# Editing a nanobody against microtubule-actin cross-linking factor 1

The target is microtubule-actin cross-linking factor 1 (isoforms 1/2/3/5).

Target sequence: GPGGHMANFDFDVWRKKYMRWMNHKKSRVMDFFRRIDKDQDGKITRQEFIDGILASKFPTTKLEMTAVADIFDRDGDGYIDYYEFVAALHP

Starting nanobody, numbered sequentially along the chain: EVQLVESGGGLVQTGDSLRLSCAASGSTSPFLLMAWFRQAPGKQRELVARVLSSGTTLYADFAKVRFTISRDTAKQTVYLQMSSLRPEDTAVYYCAVLHGLRYYWGQGTQVTVSS

The two are predicted to dock like this:
Amino acid sequence: GPGGHMANFDFDVWRKKYMRWMNHKKSRVMDFFRRIDKDQDGKITRQEFIDGILASKFPTTKLEMTAVADIFDRDGDGYIDYYEFVAALHP
Amino acid sequence: EVQLVESGGGLVQTGDSLRLSCAASGSTSPFLLMAWFRQAPGKQRELVARVLSSGTTLYADFAKVRFTISRDTAKQTVYLQMSSLRPEDTAVYYCAVLHGLRYYWGQGTQVTVSS
């Protein structure tokens, strides 16, 4: 191989794949995250966010999910405001 | 265009320390996030640590005690101070930055820790 060079991650490419997959499943993204959010405060932990999408079997990687989580945990407090995430899926 | 140049890798012995550096260019404003990842042979690339422009850090569990991430915002440079190195730390270490909605990667620097 080319010595381990890795393509840069692009959220716009990722979100389009995710939305196509969710639409194919006839699943609403907001409903998915509401099921994860046990206290219904609109926030979930970084780990719940990553694990939730990986467990849903959307074809993505842990490395890609790390990048998505970093984009949406801008304060670094370890929580994802999934309302902000869902809004970013529909720019 | 974002560009990343890693340096500081090499061959060291168990117990040694190394400091990795990564200079980033291609933005006049501070990058939101600078990070180090690593990839050992036969394994997936994994986060080591990241630091935000605010200074807030996050470390992988294996790195919390032995590694320190820091950044020099004026130089757009991120560092990884590695101490008490072990053979299992052998990997290619990759610098990464988040700019806008894109993650950018460096070419990597090899760290090899002998017994």

Nothing here has been measured: every structure and every effect on binding is a model's prediction.

## 1. Arg50Tyr/Leu52Lys

The Arg50Tyr/Leu52Lys mutant is predicted to bind far less avidly than the starting design, which remains the current lead. In the binder's CDR2, Arg50 forms salt bridges with target Asp70 and Asp73, while Leu52 only grazes the target loop from Asp73 to Gly76. The mutant has no reliable pose. Tyrosine cannot supply the charge those aspartates pair with, a plausible cause, though Lys52 may contribute.

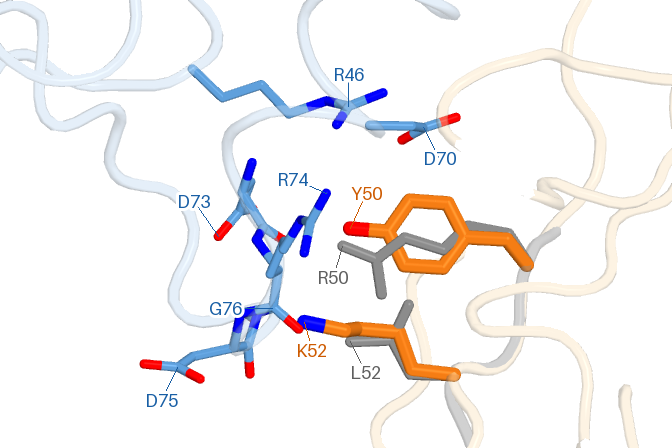
Arg50Tyr/Leu52Lys laid onto the earlier pose, with old side chains gray, new ones orange and target residues, including Arg46, Asp70 and Asp73, blue. Here and below, any dashes link polar atoms that lie close in one sampled model; the text goes by what most predictions agree on, which may be fewer bonds.

## 2. Leu101Arg/Tyr103Phe

Here's my read on Leu101Arg/Tyr103Phe, both in CDR3: a predicted loss in affinity. Phe103 keeps tyrosine's backbone hydrogen bond to target Phe9 and its packing against Phe9, Ala67 and Asp70, but lacks the hydroxyl that bonds to Asp70.

Arg101 still engages target Phe11 and gains a salt bridge with Asp12, but it sits near the like-charged Arg15. Binder Arg102 also loses its salt bridge with target Asp10. Either edit could be responsible.

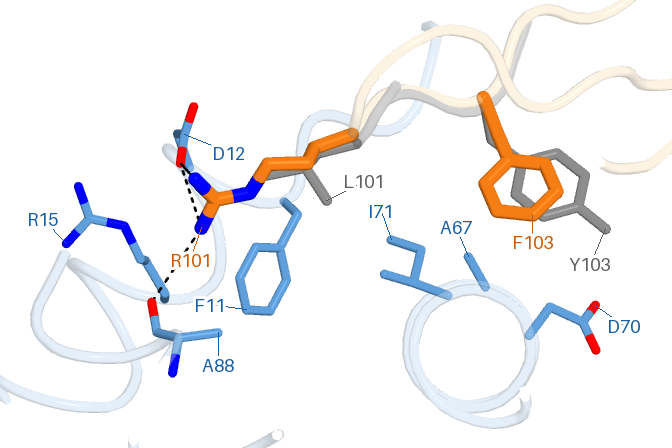
Leu101Arg/Tyr103Phe, with target Phe11, Asp12, Arg15, Ala67 and Asp70.

## 3. Arg50Ser/Leu52Met/Thr56His

Against the current lead, Arg50Ser/Leu52Met/Thr56His loses heavily on predicted binding. The model cannot place this CDR2 mutant with confidence. Serine is too short and uncharged to replace arginine's salt bridges, and histidine adds bulk where binder Thr56 rests on target Gly76. Losing the charge at 50 is a suspect again, though it is not tested alone.

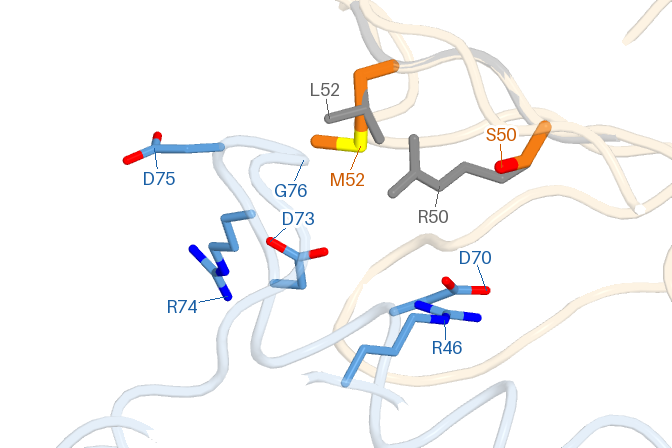
Arg50Ser and Leu52Met laid onto the earlier pose, by target Asp70 and Asp73 through Gly76.

## 4. Leu52Val/Tyr103Gly

For binding to the target, Leu52Val/Tyr103Gly is predicted to be very harmful. No dependable pose emerges. Valine trims a binder side chain that makes little contact, whereas glycine removes the whole ring lying against target Phe9, Ala67 and Asp70 and makes the backbone more flexible. I suspect the glycine more.

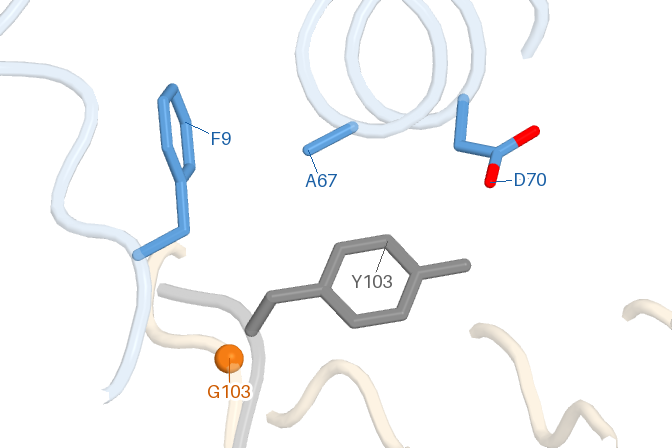
Tyr103Gly laid onto the earlier pose, by target Phe9, Ala67 and Asp70.

## 5. Leu52Ile/Leu101Val/Arg102Leu

The Leu52Ile/Leu101Val/Arg102Leu mutant is predicted to bind more avidly than the current lead, and takes its place. Ile52 rests against target Asp75, which leucine only brushed. Val101 keeps the backbone hydrogen bond and packing with target Phe11 and also reaches Ile71. Leu102 stays against target Asp10 but gives up the salt bridge.

Elsewhere, binder Arg50 now contacts target Gly76 and bonds to its backbone, and binder Trp105 meets target Phe9. Closer packing may outweigh the lost charge pair, but the credit belongs to the edits as a group.

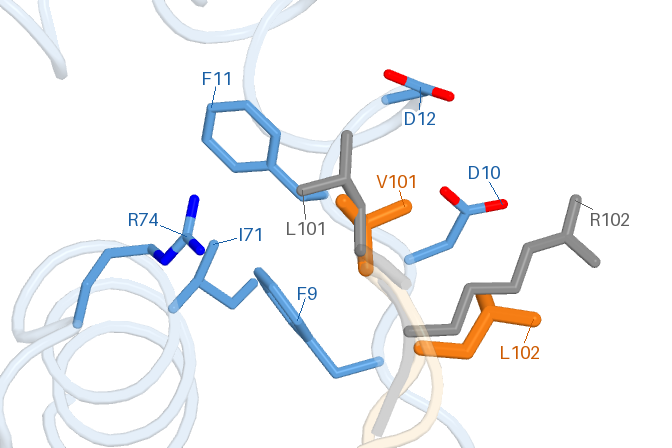
Leu101Val and Arg102Leu, with target Asp10, Phe11 and Ile71.

## 6. Thr57Leu/Tyr103His

Here's my read on Thr57Leu/Tyr103His: a large loss in modelled affinity. The binding mode becomes uncertain. Thr57, in CDR2, has only glancing contact with target Gly76, so Tyr103 looks like the costlier residue to change. Histidine is aromatic, but it is smaller and more polar, and may not fill the space between target Phe9 and Asp70.

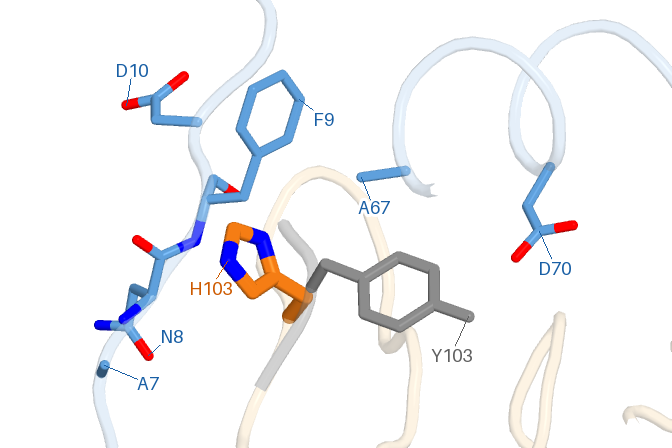
Tyr103His laid onto the earlier pose, by target Phe9, Ala67 and Asp70.

## 7. Leu98Ile/Tyr103His/Tyr104Phe

Against the current lead, Leu98Ile/Tyr103His/Tyr104Phe is expected to lose by a wide margin on binding. In the lead's CDR3, Leu98 lies against target Ile71, and Tyr104 against target Met6 and Asn8. Both receive conservative replacements, yet no trustworthy pose results. His103, shared with the previous mutant, is the simplest explanation, though the others are not cleared.

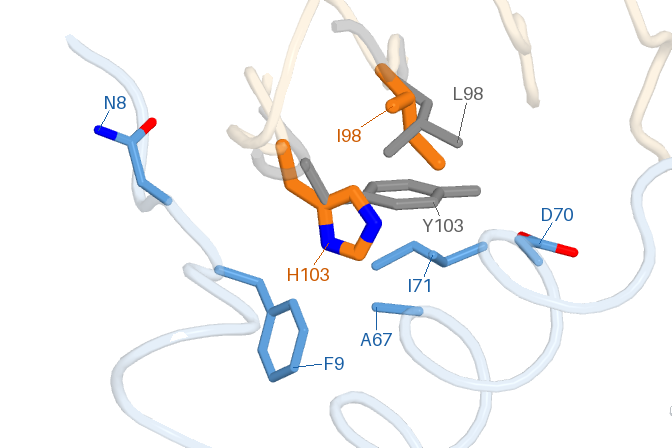
Leu98Ile and Tyr103His laid onto the earlier pose, by target Phe9, Asp70 and Ile71.

## 8. Leu58Trp/Leu102Tyr/Tyr104Met

For binding to the target, Leu58Trp/Leu102Tyr/Tyr104Met is expected to be severely harmful. Large rings replace binder Leu58, at the fringe near target Arg46, Asp73 and Gly78, and Leu102, against target Asp10. Methionine meanwhile removes the ring beside target Met6 and Asn8. Crowding or lost packing could matter, but without a credible pose the contacts cannot say which.

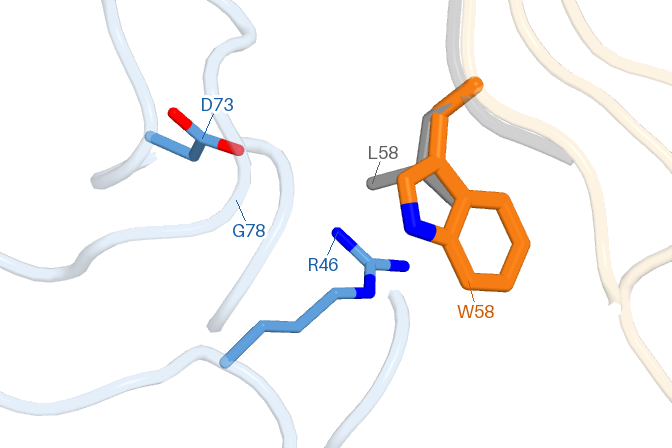
Leu58Trp laid onto the earlier pose, by target Arg46, Asp73 and Gly78.

## 9. Leu98Glu

The Leu98Glu mutant is predicted to bind far less avidly than the current lead. This edit alone leaves the model unable to settle on a pose. Binder Leu98 makes a hydrophobic contact with target Ile71, next to Asp70. Glutamate would put a negative charge against a nonpolar side chain and near another acid, which probably explains the loss.

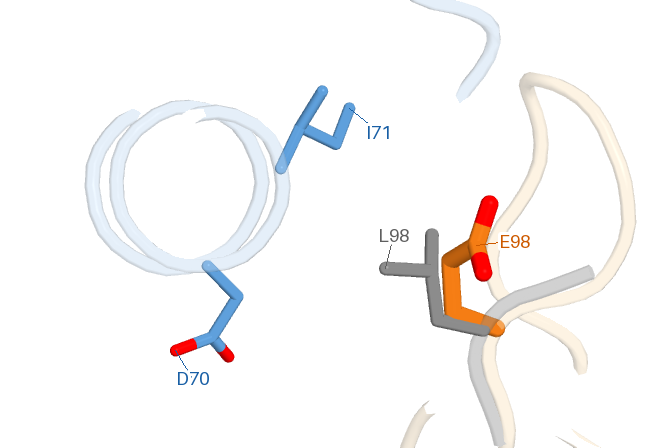
Leu98Glu laid onto the earlier pose, by target Asp70 and Ile71.

## 10. Arg50Lys

Here's my read on Arg50Lys: a predicted gain in affinity, making this the current lead. Lysine keeps the salt bridge with target Asp70 and remains near the like-charged Arg46, but drops arginine's links to Asp73 and Gly76. The pose shifts: binder Leu98 gains target Asp70, Trp105 trades target Phe9 for Met6, and Thr56 leaves target Gly76.

The local contacts alone do not explain the gain. Perhaps the slimmer cation lets the whole binder seat better while preserving the pairing with Asp70.

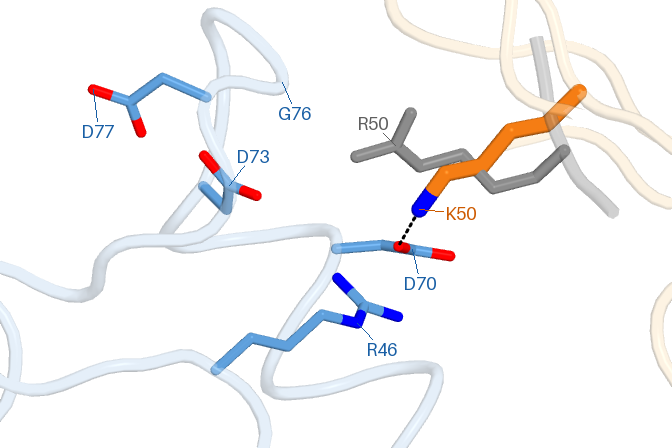
Arg50Lys, with target Arg46, Asp70, Asp73 and Gly76.

## 11. Tyr103Asp

Against the current lead, Tyr103Asp loses badly on computed binding. No convincing pose remains, and this time binder position 103 is tested alone. Aspartate removes the ring that covers target Phe9 and Ala67, and replaces a hydrogen-bond donor to Asp70 with a charge likely to repel it.

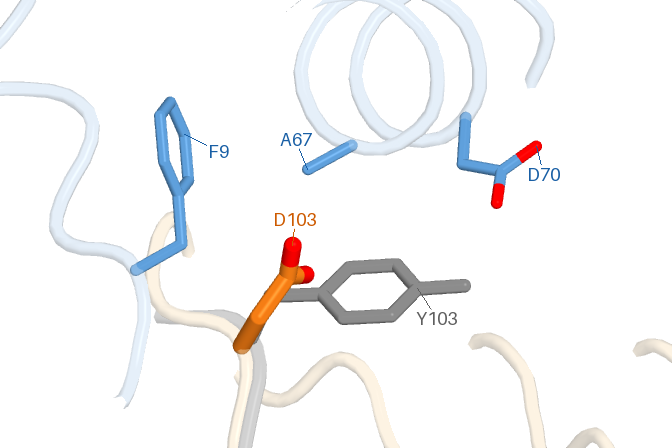
Tyr103Asp laid onto the earlier pose, by target Phe9, Ala67 and Asp70.

## 12. Ile52Arg

For binding to the target, Ile52Arg is predicted to be harmful. Arginine gives up isoleucine's packing on target Asp75, instead bonding to the backbone of Asp70 and Asp73 and lying against Arg74 and Gly76. It forms no salt bridge despite the nearby acids. The new hydrogen bonds may not repay the cost of taking a long, charged side chain out of water.

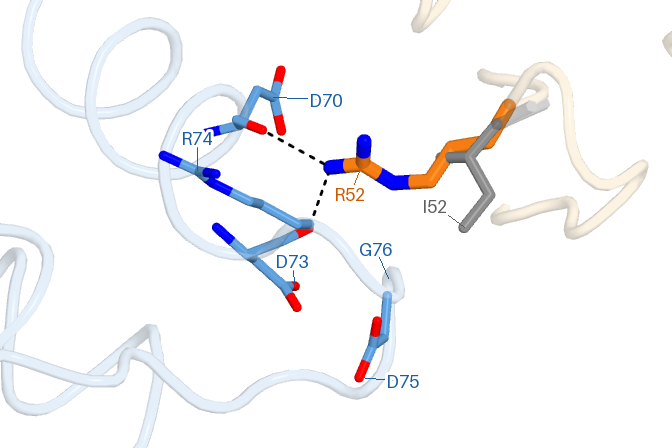
Ile52Arg, with target Asp70 and Asp73 through Gly76.

## 13. Ile52Leu/Leu102Arg

The Ile52Leu/Leu102Arg mutant is expected to bind about as well as the current lead, which stays in place. Both edits restore starting residues. Leu52 now touches target Asp75 as isoleucine does, Arg102 recovers the salt bridge with target Asp10, and binder Gln107 meets target His5. Both edits may be neutral, or their effects may cancel.

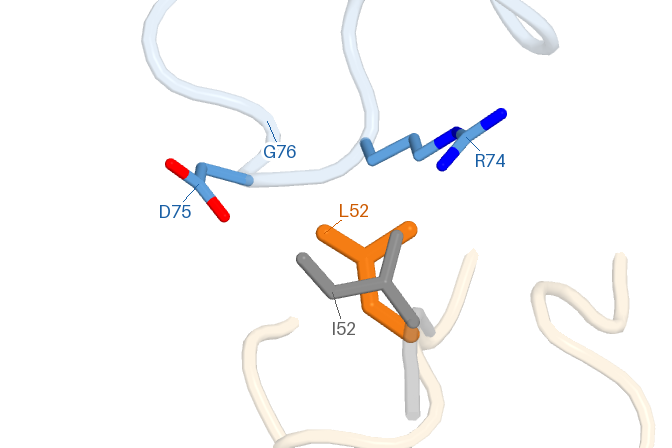
Ile52Leu, with target Arg74, Asp75 and Gly76.

## 14. Leu33Asn/Gly100Pro/Leu102Tyr

Here's my read on Leu33Asn/Gly100Pro/Leu102Tyr: a steep loss in predicted affinity. The model finds no secure placement. Asparagine replaces a CDR1 leucine resting on target Asp70, and tyrosine again adds bulk by target Asp10. Binder Gly100 only skims target Ile71, but proline could distort the CDR3 backbone just before its hydrogen bond to target Phe11. These possibilities cannot be separated.

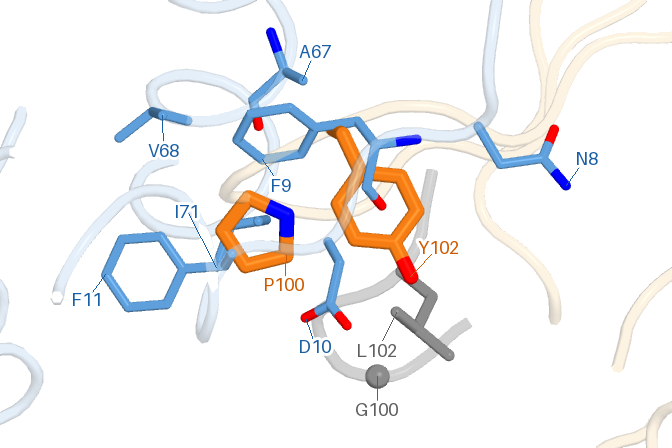
Gly100Pro and Leu102Tyr laid onto the earlier pose, by target Asp10, Phe11 and Ile71.

## 15. Leu102Glu

Against the current lead, Leu102Glu is expected to suffer a heavy loss on binding. The mutant has no reliable pose. Binder position 102 lies against target Asp10, with Asp12 close along the chain. Since both neutral leucine and positive arginine are accommodated here, repulsion between acids is the natural inference.

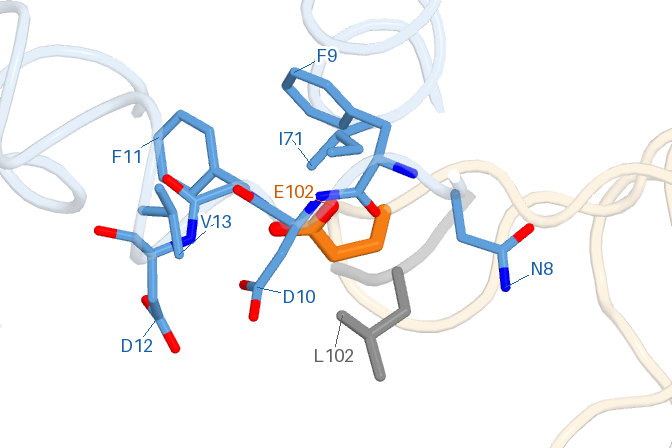
Leu102Glu laid onto the earlier pose, by target Asp10, Phe11 and Asp12.

## 16. Val101Leu/Leu102Arg

For binding to the target, Val101Leu/Leu102Arg is predicted to be beneficial, and the mutant becomes the current lead. Leu101 loses valine's contact with target Ile71 but keeps the packing and backbone hydrogen bond with Phe11. Arg102 restores the salt bridge with target Asp10.

That bridge also appears in mutant 13, which only ties, so it may not be the whole explanation. CDR3 is now back to its starting sequence, which suggests in hindsight that Ile52 contributes to the predicted gain in mutant 5.

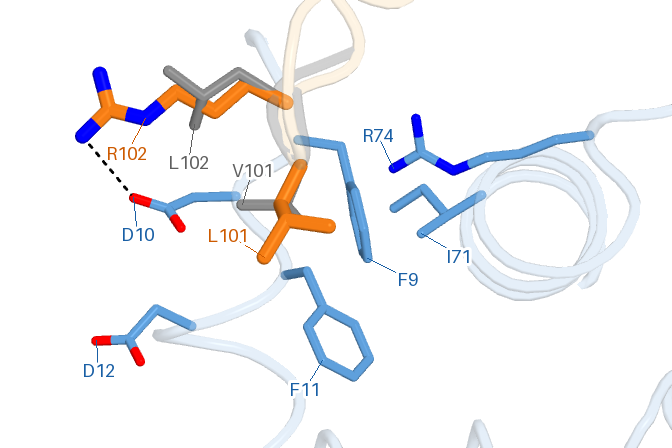
Val101Leu/Leu102Arg, with target Asp10, Phe11 and Ile71.

## 17. Leu32Tyr/Gly100Leu/Leu101Tyr

The Leu32Tyr/Gly100Leu/Leu101Tyr mutant is predicted to bind far less avidly than the current lead. In CDR1, Tyr32 turns a marginal contact with target Arg74 into packing and a hydrogen bond to its backbone. Tyr101 keeps target Phe11 and adds Ile71, while Leu100 makes no lasting contact.

In the binder's framework, however, Phe37 loses target Thr66 and Arg45 loses target Leu63. Bulkier loops may lever the framework away from the target helix, so local gains can mislead.

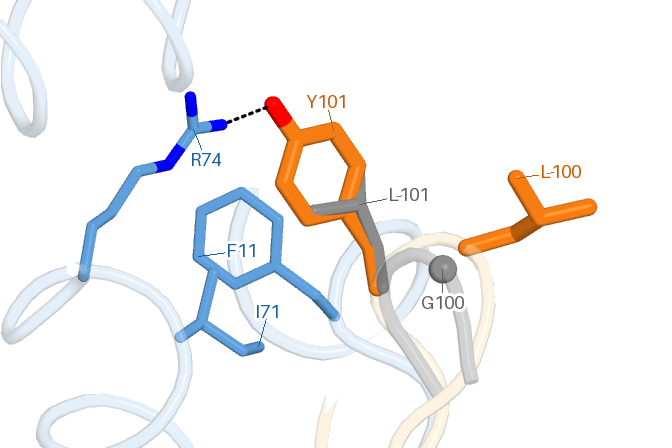
Gly100Leu and Leu101Tyr, with target Phe11, Ile71 and Arg74.

## 18. Tyr103Ser/Tyr104Trp

Here's my read on Tyr103Ser/Tyr104Trp: a major loss in modelled affinity. The pose is again unresolved. Serine retains a hydroxyl but is probably too short to reach target Asp70 or cover Phe9 and Ala67. Tryptophan enlarges the ring beside target Asn8, and its own effect is unknown.

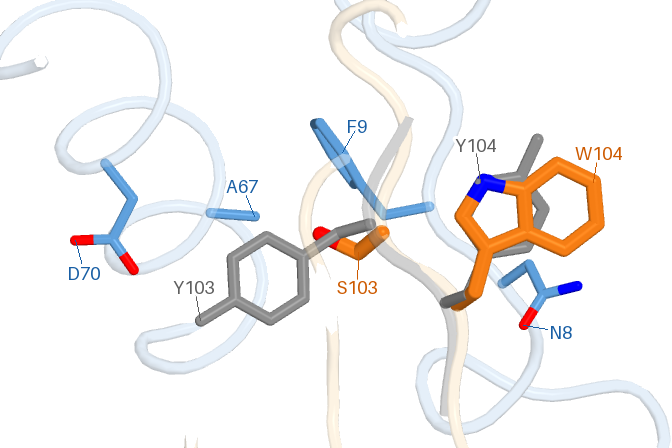
Tyr103Ser/Tyr104Trp laid onto the earlier pose, by target Asn8, Phe9, Ala67 and Asp70.

## What this target wants from a binder

The best design is mutant 16, which differs from the start only by Arg50Lys/Leu52Ile. It is predicted to bind far better than the start, with a confidently modelled interface.

Its sequence: EVQLVESGGGLVQTGDSLRLSCAASGSTSPFLLMAWFRQAPGKQRELVAKVISSGTTLYADFAKVRFTISRDTAKQTVYLQMSSLRPEDTAVYYCAVLHGLRYYWGQGTQVTVSS

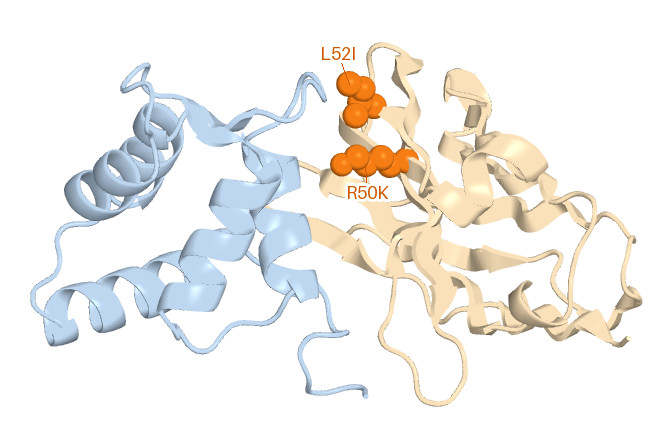
The whole final complex, with the target pale blue, the binder pale orange and the side chains that differ from the start as orange spheres.

The predictions favor a binder whose backbone runs alongside the target's N-terminal segment, with Leu101, Tyr103 and Trp105 hydrogen-bonding to target Phe11, Phe9 and Asn8, respectively. Tyr103 appears central: its ring covers target Phe9 and Ala67, its hydroxyl bonds to Asp70, and every mutant that replaces it fares worse.

Facing the target's acids, the predictions favor lysine at binder position 50, paired with Asp70, and arginine at 102, paired with Asp10, though leucine is tolerated at 102. Aliphatic side chains suit position 52 against target Asp75, 98 against Asp70 and Ile71, and 101 against Phe11. Binder Leu33 on target Asp70, Tyr104 on Asn8, and framework Phe37 and Arg45 on the helix bearing Leu63 complete the interface.

The predictions argue against acids at binder positions 98, 102 and 103, and against arginine at 52. Less certainly, because these edits come in combinations, they also disfavor removing the charge at 50 and adding bulk at 100 to 102.